# Fitting a nanobody to a heme-binding protein

The target, a heme-binding protein from Bacillota: MEMNMDLAKKIVDTCYEDAKKKGLDMVFAVVNKHGELLAFNRMDEALLVSTKLAENKAWTAAALKMSTAELNLLIQPGGEFYGLQNFQDGRVVPFAGGIPLKSGDKIIGAVGVSGGSGEEDAGVCQAGVDYFNSL

The starting binder, a 120-residue nanobody (VHH): QVQLQESGGGLVQAGGSLRLSCAASGSTSSFVYMGWYRQAPGKEREFVAGIIIVGITKYADSVKGRFTISRDNDTVYLQMNSLKPEDTAVYYCAALRRRGGNPTLDDLYWGQGTQVTVSS

Here is the predicted structure of the unmutated complex.
Amino acid sequence: MEMNMDLAKKIVDTCYEDAKKKGLDMVFAVVNKHGELLAFNRMDEALLVSTKLAENKAWTAAALKMSTAELNLLIQPGGEFYGLQNFQDGRVVPFAGGIPLKSGDKIIGAVGVSGGSGEEDAGVCQAGVDYFNSL
Amino acid sequence: QVQLQESGGGLVQAGGSLRLSCAASGSTSSFVYMGWYRQAPGKEREFVAGIIIVGITKYADSVKGRFTISRDNDTVYLQMNSLKPEDTAVYYCAALRRRGGNPTLDDLYWGQGTQVTVSS
Repeated sequence: MEMNMDLAKKIVDTCYEDAKKKGLDMVFAVVNKHGELLAFNRMDEALLVSTKLAENKAWTAAALKMSTAELNLLIQPGGEFYGLQNFQDGRVVPFAGGIPLKSGDKIIGAVGVSGGSGEEDAGVCQAGVDYFNSL
Repeated sequence: QVQLQESGGGLVQAGGSLRLSCAASGSTSSFVYMGWYRQAPGKEREFVAGIIIVGITKYADSVKGRFTISRDNDTVYLQMNSLKPEDTAVYYCAALRRRGGNPTLDDLYWGQGTQVTVSS
């Protein structure tokens, strides 16, 4: 399966419907495998900071081929899991809400969502990913 | 059922070199991160080096320039040059299994450890 704008829009719409159902004010972004923005929506009351965060979460997940929640685990301080600390490139977002889109073994793009807690961002993001996986 | 097995430890004189290996078995899952940690007697386990799936690496300051981490699929290596007595420790490999949006510490797997001893 290949990423294109029509697919990206359907993924964003799915994330939006899930956010709306949950009463959340969020921003949604889908990028292709090159990190190029294909679809973007911002709900009217979403935070200004969420605009950049959603896009950069999608970009981060595509660029690093891992979810931003997985990246977050790698940078947490504490005991035997203390590890990578400054995994920053000006665009790298280590907060939950960015998830790669896989078709077979290939990453074809990523979804990014911002506007709530880490759990809320990840959950709304996962709704878009689940729609994609159902195809 | 993921198992990580370290090898390549041993006794070496200061200034010497060792190469550690860690292979994953019992899994078809990919790992988004693999790393090396160490624990000296009476000390807490500390990070040594890590590598993520796209090849970006990180090193503890105490080993930078002397140690090199590399990865080939589900096998991670640590080349340790210019070894010092302070590098003496049990070295552990760790790997984070791909989980998606809701990973937990249960997705981080640890090896049994391999002893590295650096004598003067």

The site spans helices, loops and the neighboring strands of the target. It mixes nonpolar residues such as Met66, Leu73, Leu74, Phe81 and Leu84 with charged ones such as Lys65, Glu70 and Lys102. The nanobody meets it with all three CDR loops and part of its framework. Residues are numbered sequentially along each chain, without an antibody numbering scheme.

Every structure and every verdict on binding here comes from computation, not from experiment. Each variant carries replacements in the binder and is compared with the incumbent, the best design so far.

## Variant 1

Problem: How does K58Q/L96G/L105I compare with the starting design?

Solution: It ranks far worse. In the incumbent, CDR2's Lys58 rests against target Leu84, CDR3's Leu96 meets target Leu73 and Leu74, and binder Leu105 has no steady partner. The variant cannot be placed reliably, so its contacts are unknown. Glycine removes a nonpolar side chain and loosens the backbone, which makes L96G a plausible but unproven cause.

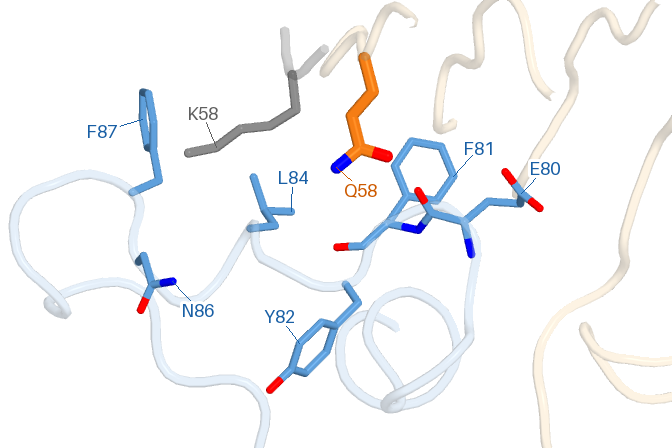
K58Q near target Leu84 and Phe87, with the old side chain gray, the new one orange and target residues blue. Only one of the repeated predictions is pictured each time, with dashes for its possible hydrogen bonds; the text goes by what most predictions agree on, which may be fewer bonds.

## Variant 2

Problem: What follows from R98K/T104S, both in CDR3?

Solution: The variant is predicted to bind far worse, and its position is uncertain. Binder Arg98 hydrogen-bonds to the backbone of target Lys65, while binder Thr104 only grazes target Leu73. Lysine keeps the charge but lacks arginine's reach and broad hydrogen-bonding group. That may matter, although T104S could also contribute.

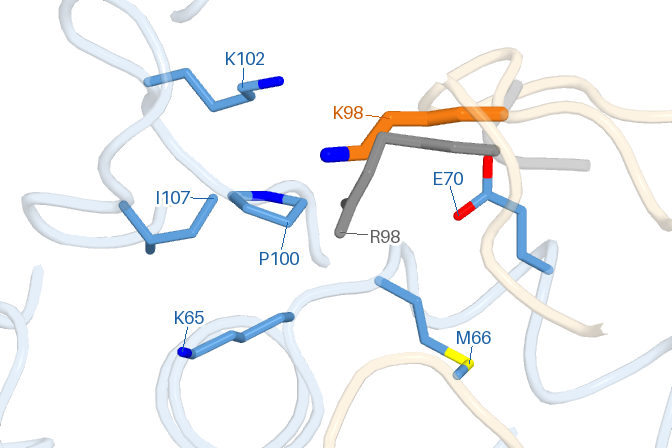
R98K beside target Lys65, Met66 and Lys102.

## Variant 3

Problem: Where does I52L/R98L/P103S rank?

Solution: It is far inferior by the score, with no dependable binding mode. In the incumbent, CDR2's Ile52 touches target Met66, and CDR3's Pro103 lies against target Ala69, Glu70 and Leu73. Leucine changes the branching at 52 and cannot supply the side-chain hydrogen bond at 98, while serine offers less nonpolar surface at 103. These effects cannot be separated.

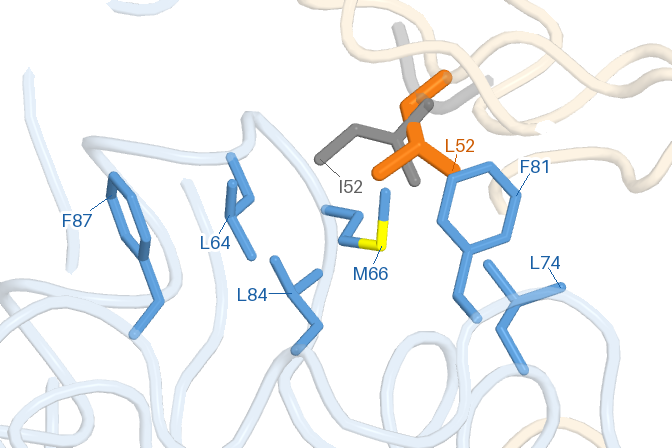
I52L near target Leu64, Met66 and Leu84.

## Variant 4

Problem: How does Y33N/I52F/P103G fare?

Solution: A much weaker binder is expected, and no convincing complex emerges. CDR1's Tyr33 covers target Leu74 and Leu84, a job for which small, polar asparagine seems poorly suited. Phenylalanine at 52 may also crowd target Met66, and glycine at 103 gives up proline's rigidity and contact surface.

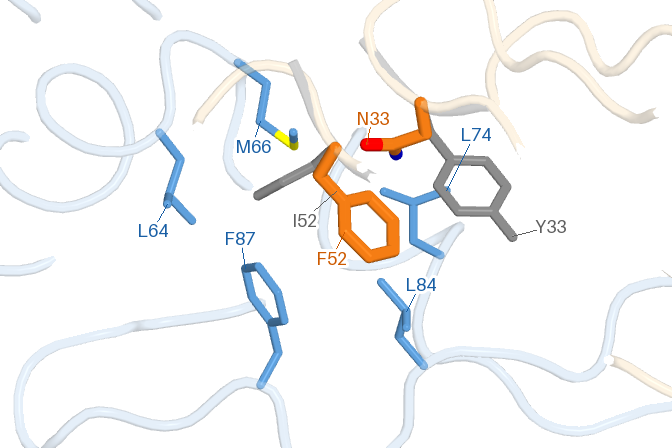
I52F and Y33N laid onto the earlier pose, near target Met66, Leu74 and Leu84.

## Variant 5

Problem: What is the effect of L96F/R99L/P103T in CDR3?

Solution: The combination is computed to be highly unfavorable, leaving the pose unresolved. Binder Arg99 bonds to target Glu70 through its backbone, which leucine could in principle also do. However, the variant also loses a positive charge near that glutamate, adds bulk beside target Leu73 and Leu74, and brings a hydroxyl to position 103. Any of these might disturb the loop.

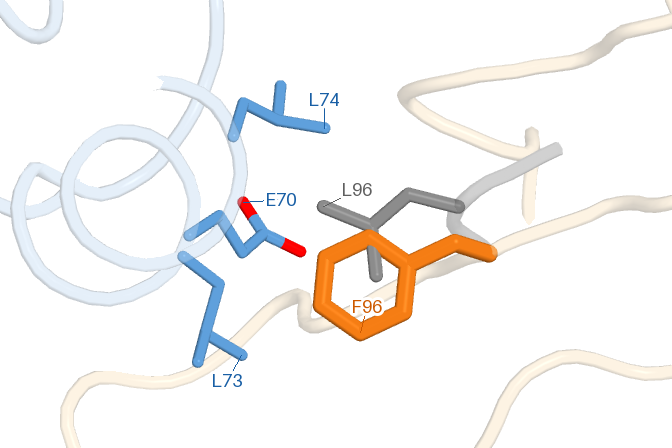
L96F beside target Glu70, Leu73 and Leu74.

## Variant 6

Problem: What does the charge reversal R98E do?

Solution: It is predicted to bind worse. Binder Arg98 sits close to the like charge of target Lys102, and Glu98 turns that pairing into a salt bridge. Yet the hydrogen bond to the backbone of target Lys65 disappears, since a carboxylate cannot donate one. Arginine's bond appears to be worth more than the improved charge match. The incumbent stays.

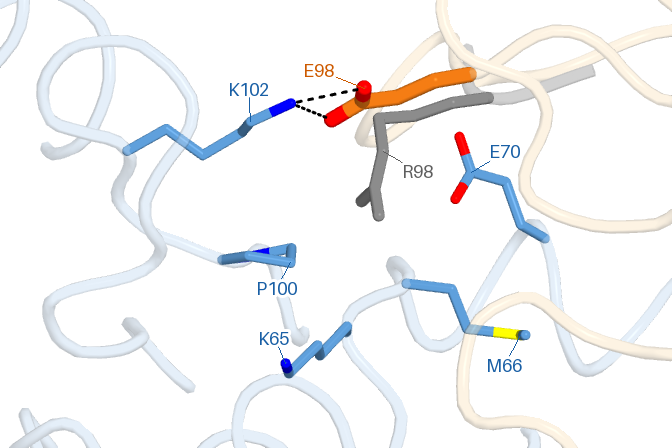
R98E near target Lys65 and Lys102.

## Variant 7

Problem: How does R99N/P103L compare?

Solution: This pair ranks far worse and has no trustworthy placement. Both positions face the target helix bearing Glu70, where binder Arg99 makes its backbone bond and Pro103 nestles by target Ala69 and Leu73. Leucine may be too long for that spot, or asparagine may alter the loop's shape and charge balance.

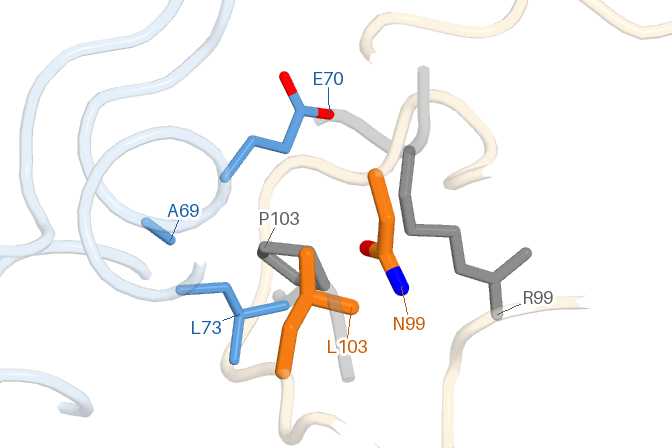
P103L and R99N beside target Ala69, Glu70 and Leu73.

## Variant 8

Problem: What happens with Y33L/I52Y/G101L?

Solution: The score finds it far inferior, and the binding geometry is undetermined. The variant loses the ring that meets target Leu74 and Leu84 and adds one beside target Met66. CDR3's Gly101 lightly brushes target Ser67, Ala69, Ile99, Ala122 and Gln126, so leucine may lack room there. No replacement can be singled out.

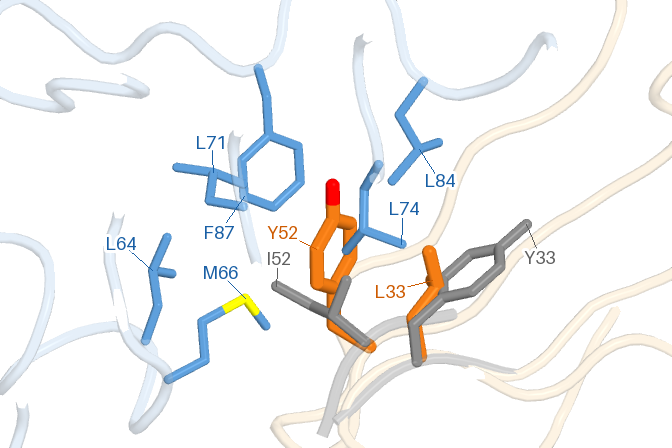
I52Y and Y33L laid onto the earlier pose, near target Met66, Leu74 and Leu84.

## Variant 9

Problem: How does K58S/L108I fare?

Solution: It is predicted to bind better and becomes the incumbent. Binder Ser58 still touches target Leu84, and CDR3's Ile108 meets target Phe81 as leucine did. Unchanged partners leave the gain unexplained. Shedding a long, charged side chain beside a leucine may help, as may a different fit against the ring.

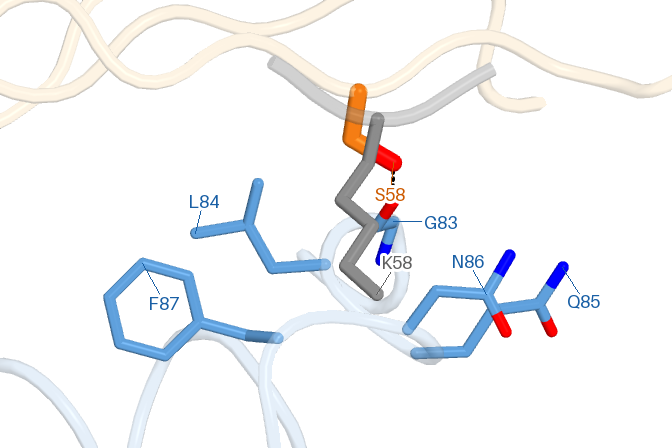
K58S near target Gly83, Leu84 and Gln85.

## Variant 10

Problem: Where does R99Y/L105M/I108H rank against the incumbent?

Solution: It ranks far worse, without a credible docked arrangement. Histidine is a more polar partner for target Phe81 than binder Ile108, and tyrosine removes the positive charge near target Glu70. Binder Leu105 has no lasting contact to lose, though methionine could affect the loop itself. The cause remains open.

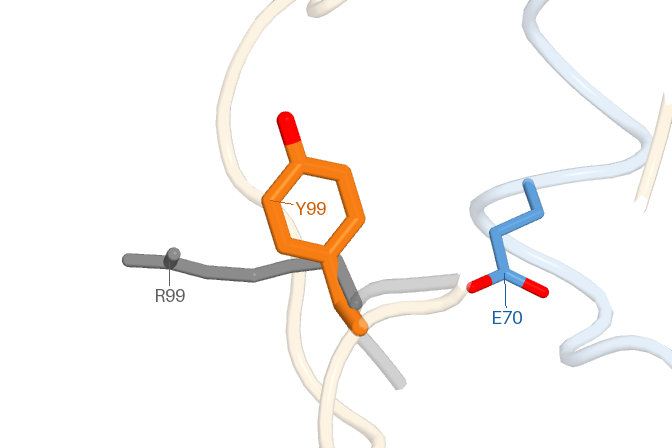
R99Y beside target Glu70.

## Variant 11

Problem: What does V32G do in CDR1?

Solution: The replacement is computed to be strongly unfavorable, and the pose becomes unreliable. Binder Val32 lies against target Met66 and Glu70. With only one change, the loss belongs to this position. Glycine probably leaves a gap, makes CDR1 too flexible, or both.

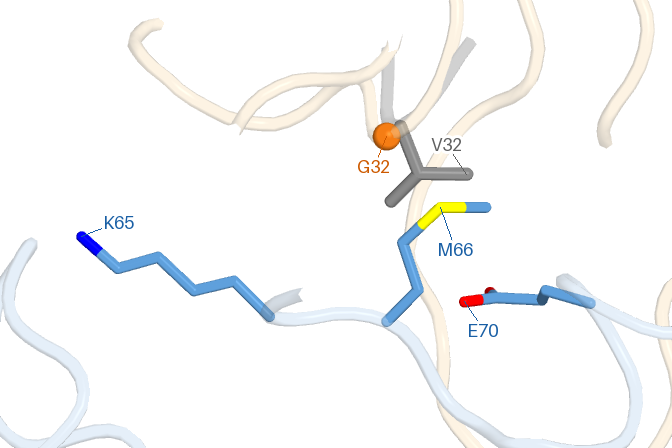
V32G near target Lys65, Met66 and Glu70.

## Variant 12

Problem: What follows from P103V?

Solution: It is superior by the score and is carried forward. Binder Val103 keeps proline's partners, target Ala69, Glu70 and Leu73, while the backbone of binder Gly101 gains a hydrogen bond to target Gln126. A compact, nonpolar side chain may preserve the packing while letting the loop adjust. Serine, glycine, threonine and leucine appear here only alongside other replacements, so their own effects are unknown.

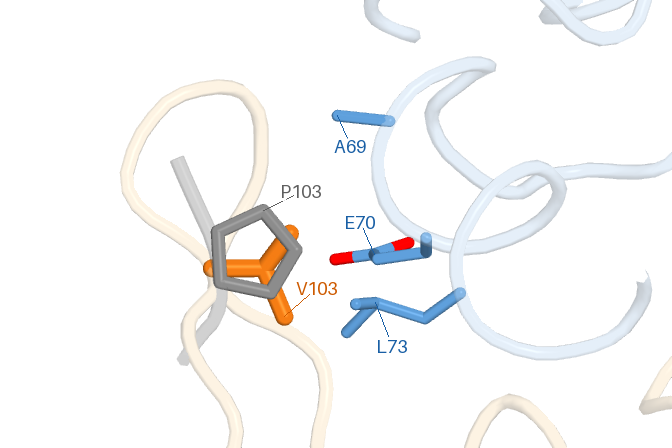
P103V against target Ala69, Glu70 and Leu73.

## Variant 13

Problem: How does V32L/L96P compare?

Solution: It is expected to be a far weaker binder, with no well-defined complex. In the incumbent, binder Leu96 touches target Glu70, Leu74 and Phe81. Proline would shorten that reach and constrain the backbone. Leucine at 32 might overfill the space by target Met66 and Glu70, though only the glycine replacement there has been tested alone.

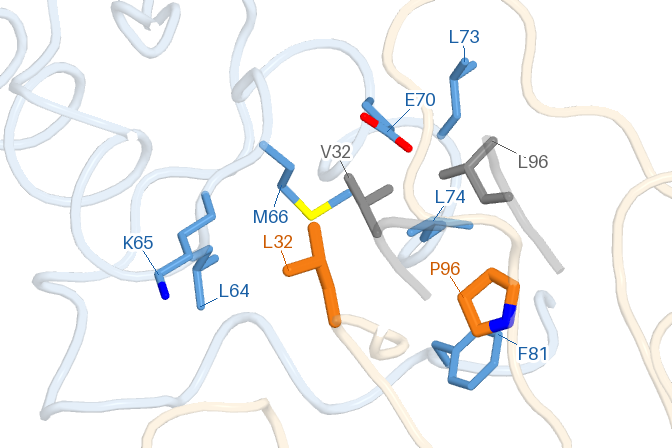
V32L and L96P near target Met66, Glu70, Leu74 and Phe81.

## Variant 14

Problem: What is the effect of S30D/N102R/L105I?

Solution: The variant ranks better and becomes the incumbent. CDR1's Ser30 only skims target Lys102, whereas Asp30 forms a salt bridge with it. In CDR3, Asn102 has slight contact with target Gln126, while the longer Arg102 lies along it and pairs with target Asp130. Binder Ile105 has no steady contact, losing leucine's faint touch on target Leu73.

Elsewhere, binder Phe47 gains contact with target Tyr82, and binder Ser58 hydrogen-bonds to the backbone of target Gln85. The charge pairs are a likely source of the gain, but neither is tested alone.

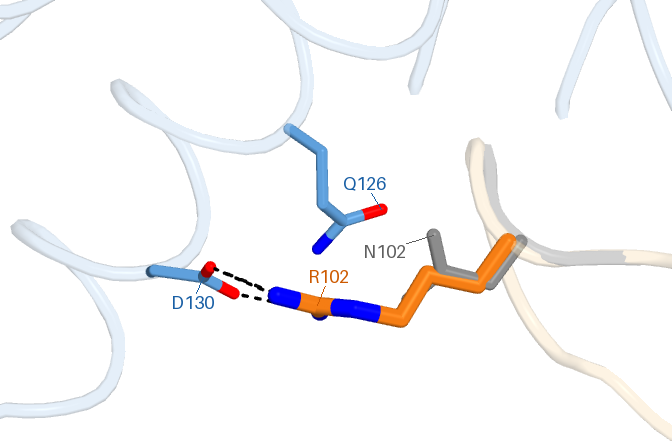
N102R beside target Gln126 and Asp130.

## Variant 15

Problem: How does Y33A fare?

Solution: It is predicted to bind far worse and cannot be positioned with confidence. Binder Tyr33 now spans target Leu74, Phe81 and Gly83, a surface that alanine's methyl group probably cannot cover. This single replacement shows that the tyrosine matters, consistent with the poor ranks of the variants containing Y33N and Y33L.

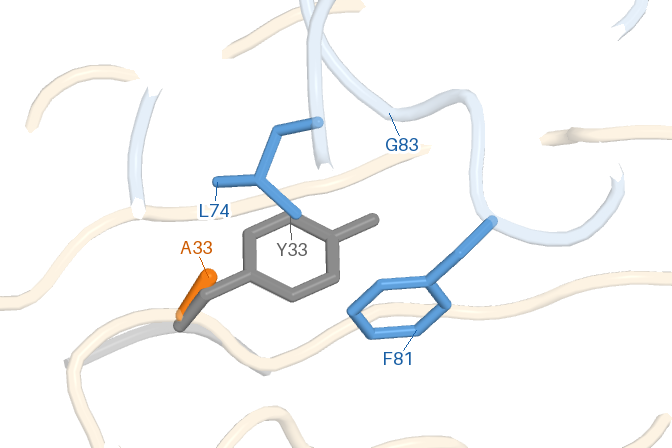
Y33A laid onto the earlier pose, near target Leu74, Phe81 and Gly83.

## The overall best design

Variant 14 is the overall best, carrying S30D/K58S/N102R/P103V/L105I/L108I. It ranks far better than the start, and its interface is predicted with confidence.

Its sequence: QVQLQESGGGLVQAGGSLRLSCAASGSTSDFVYMGWYRQAPGKEREFVAGIIIVGITSYADSVKGRFTISRDNDTVYLQMNSLKPEDTAVYYCAALRRRGGRVTIDDIYWGQGTQVTVSS

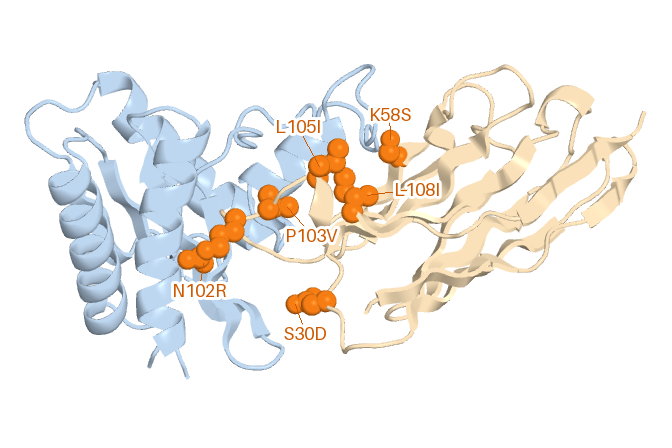
The final complex, with the target pale blue, the binder pale orange and side chains that differ from the start as orange spheres.

## What this target wants from a binder

The predictions favor a well-covered nonpolar center. The binder's Val32 and Tyr33 have the clearest support, since shrinking either alone is very costly. Binder Ile52 meets target Met66 and Leu84, and binder Leu96 reaches target Leu73, Leu74 and Phe81. That phenylalanine is also surrounded by the binder's Tyr37, Ala94, Ile108 and Trp110.

In CDR3, the models favor valine at 103 and arginine at 98, which bonds to the backbone of target Lys65. Binder residues 99 to 101 make backbone hydrogen bonds to target Ser67, Glu70 and Gln126, so the loop's shape probably matters.

Around the edge, the favored design pairs opposite charges: binder Asp30 with target Lys102, binder Arg102 with target Asp130, and framework Arg45 with target Glu80. A small serine at binder position 58 bonds to the backbone of target Gln85.

The predictions argue against stripping the side chains at 32 and 33, or trading Arg98's hydrogen bond for a salt bridge. Replacing binder Ile52, Leu96, Arg99 or Gly101 also looks risky, though that evidence comes only from combined changes.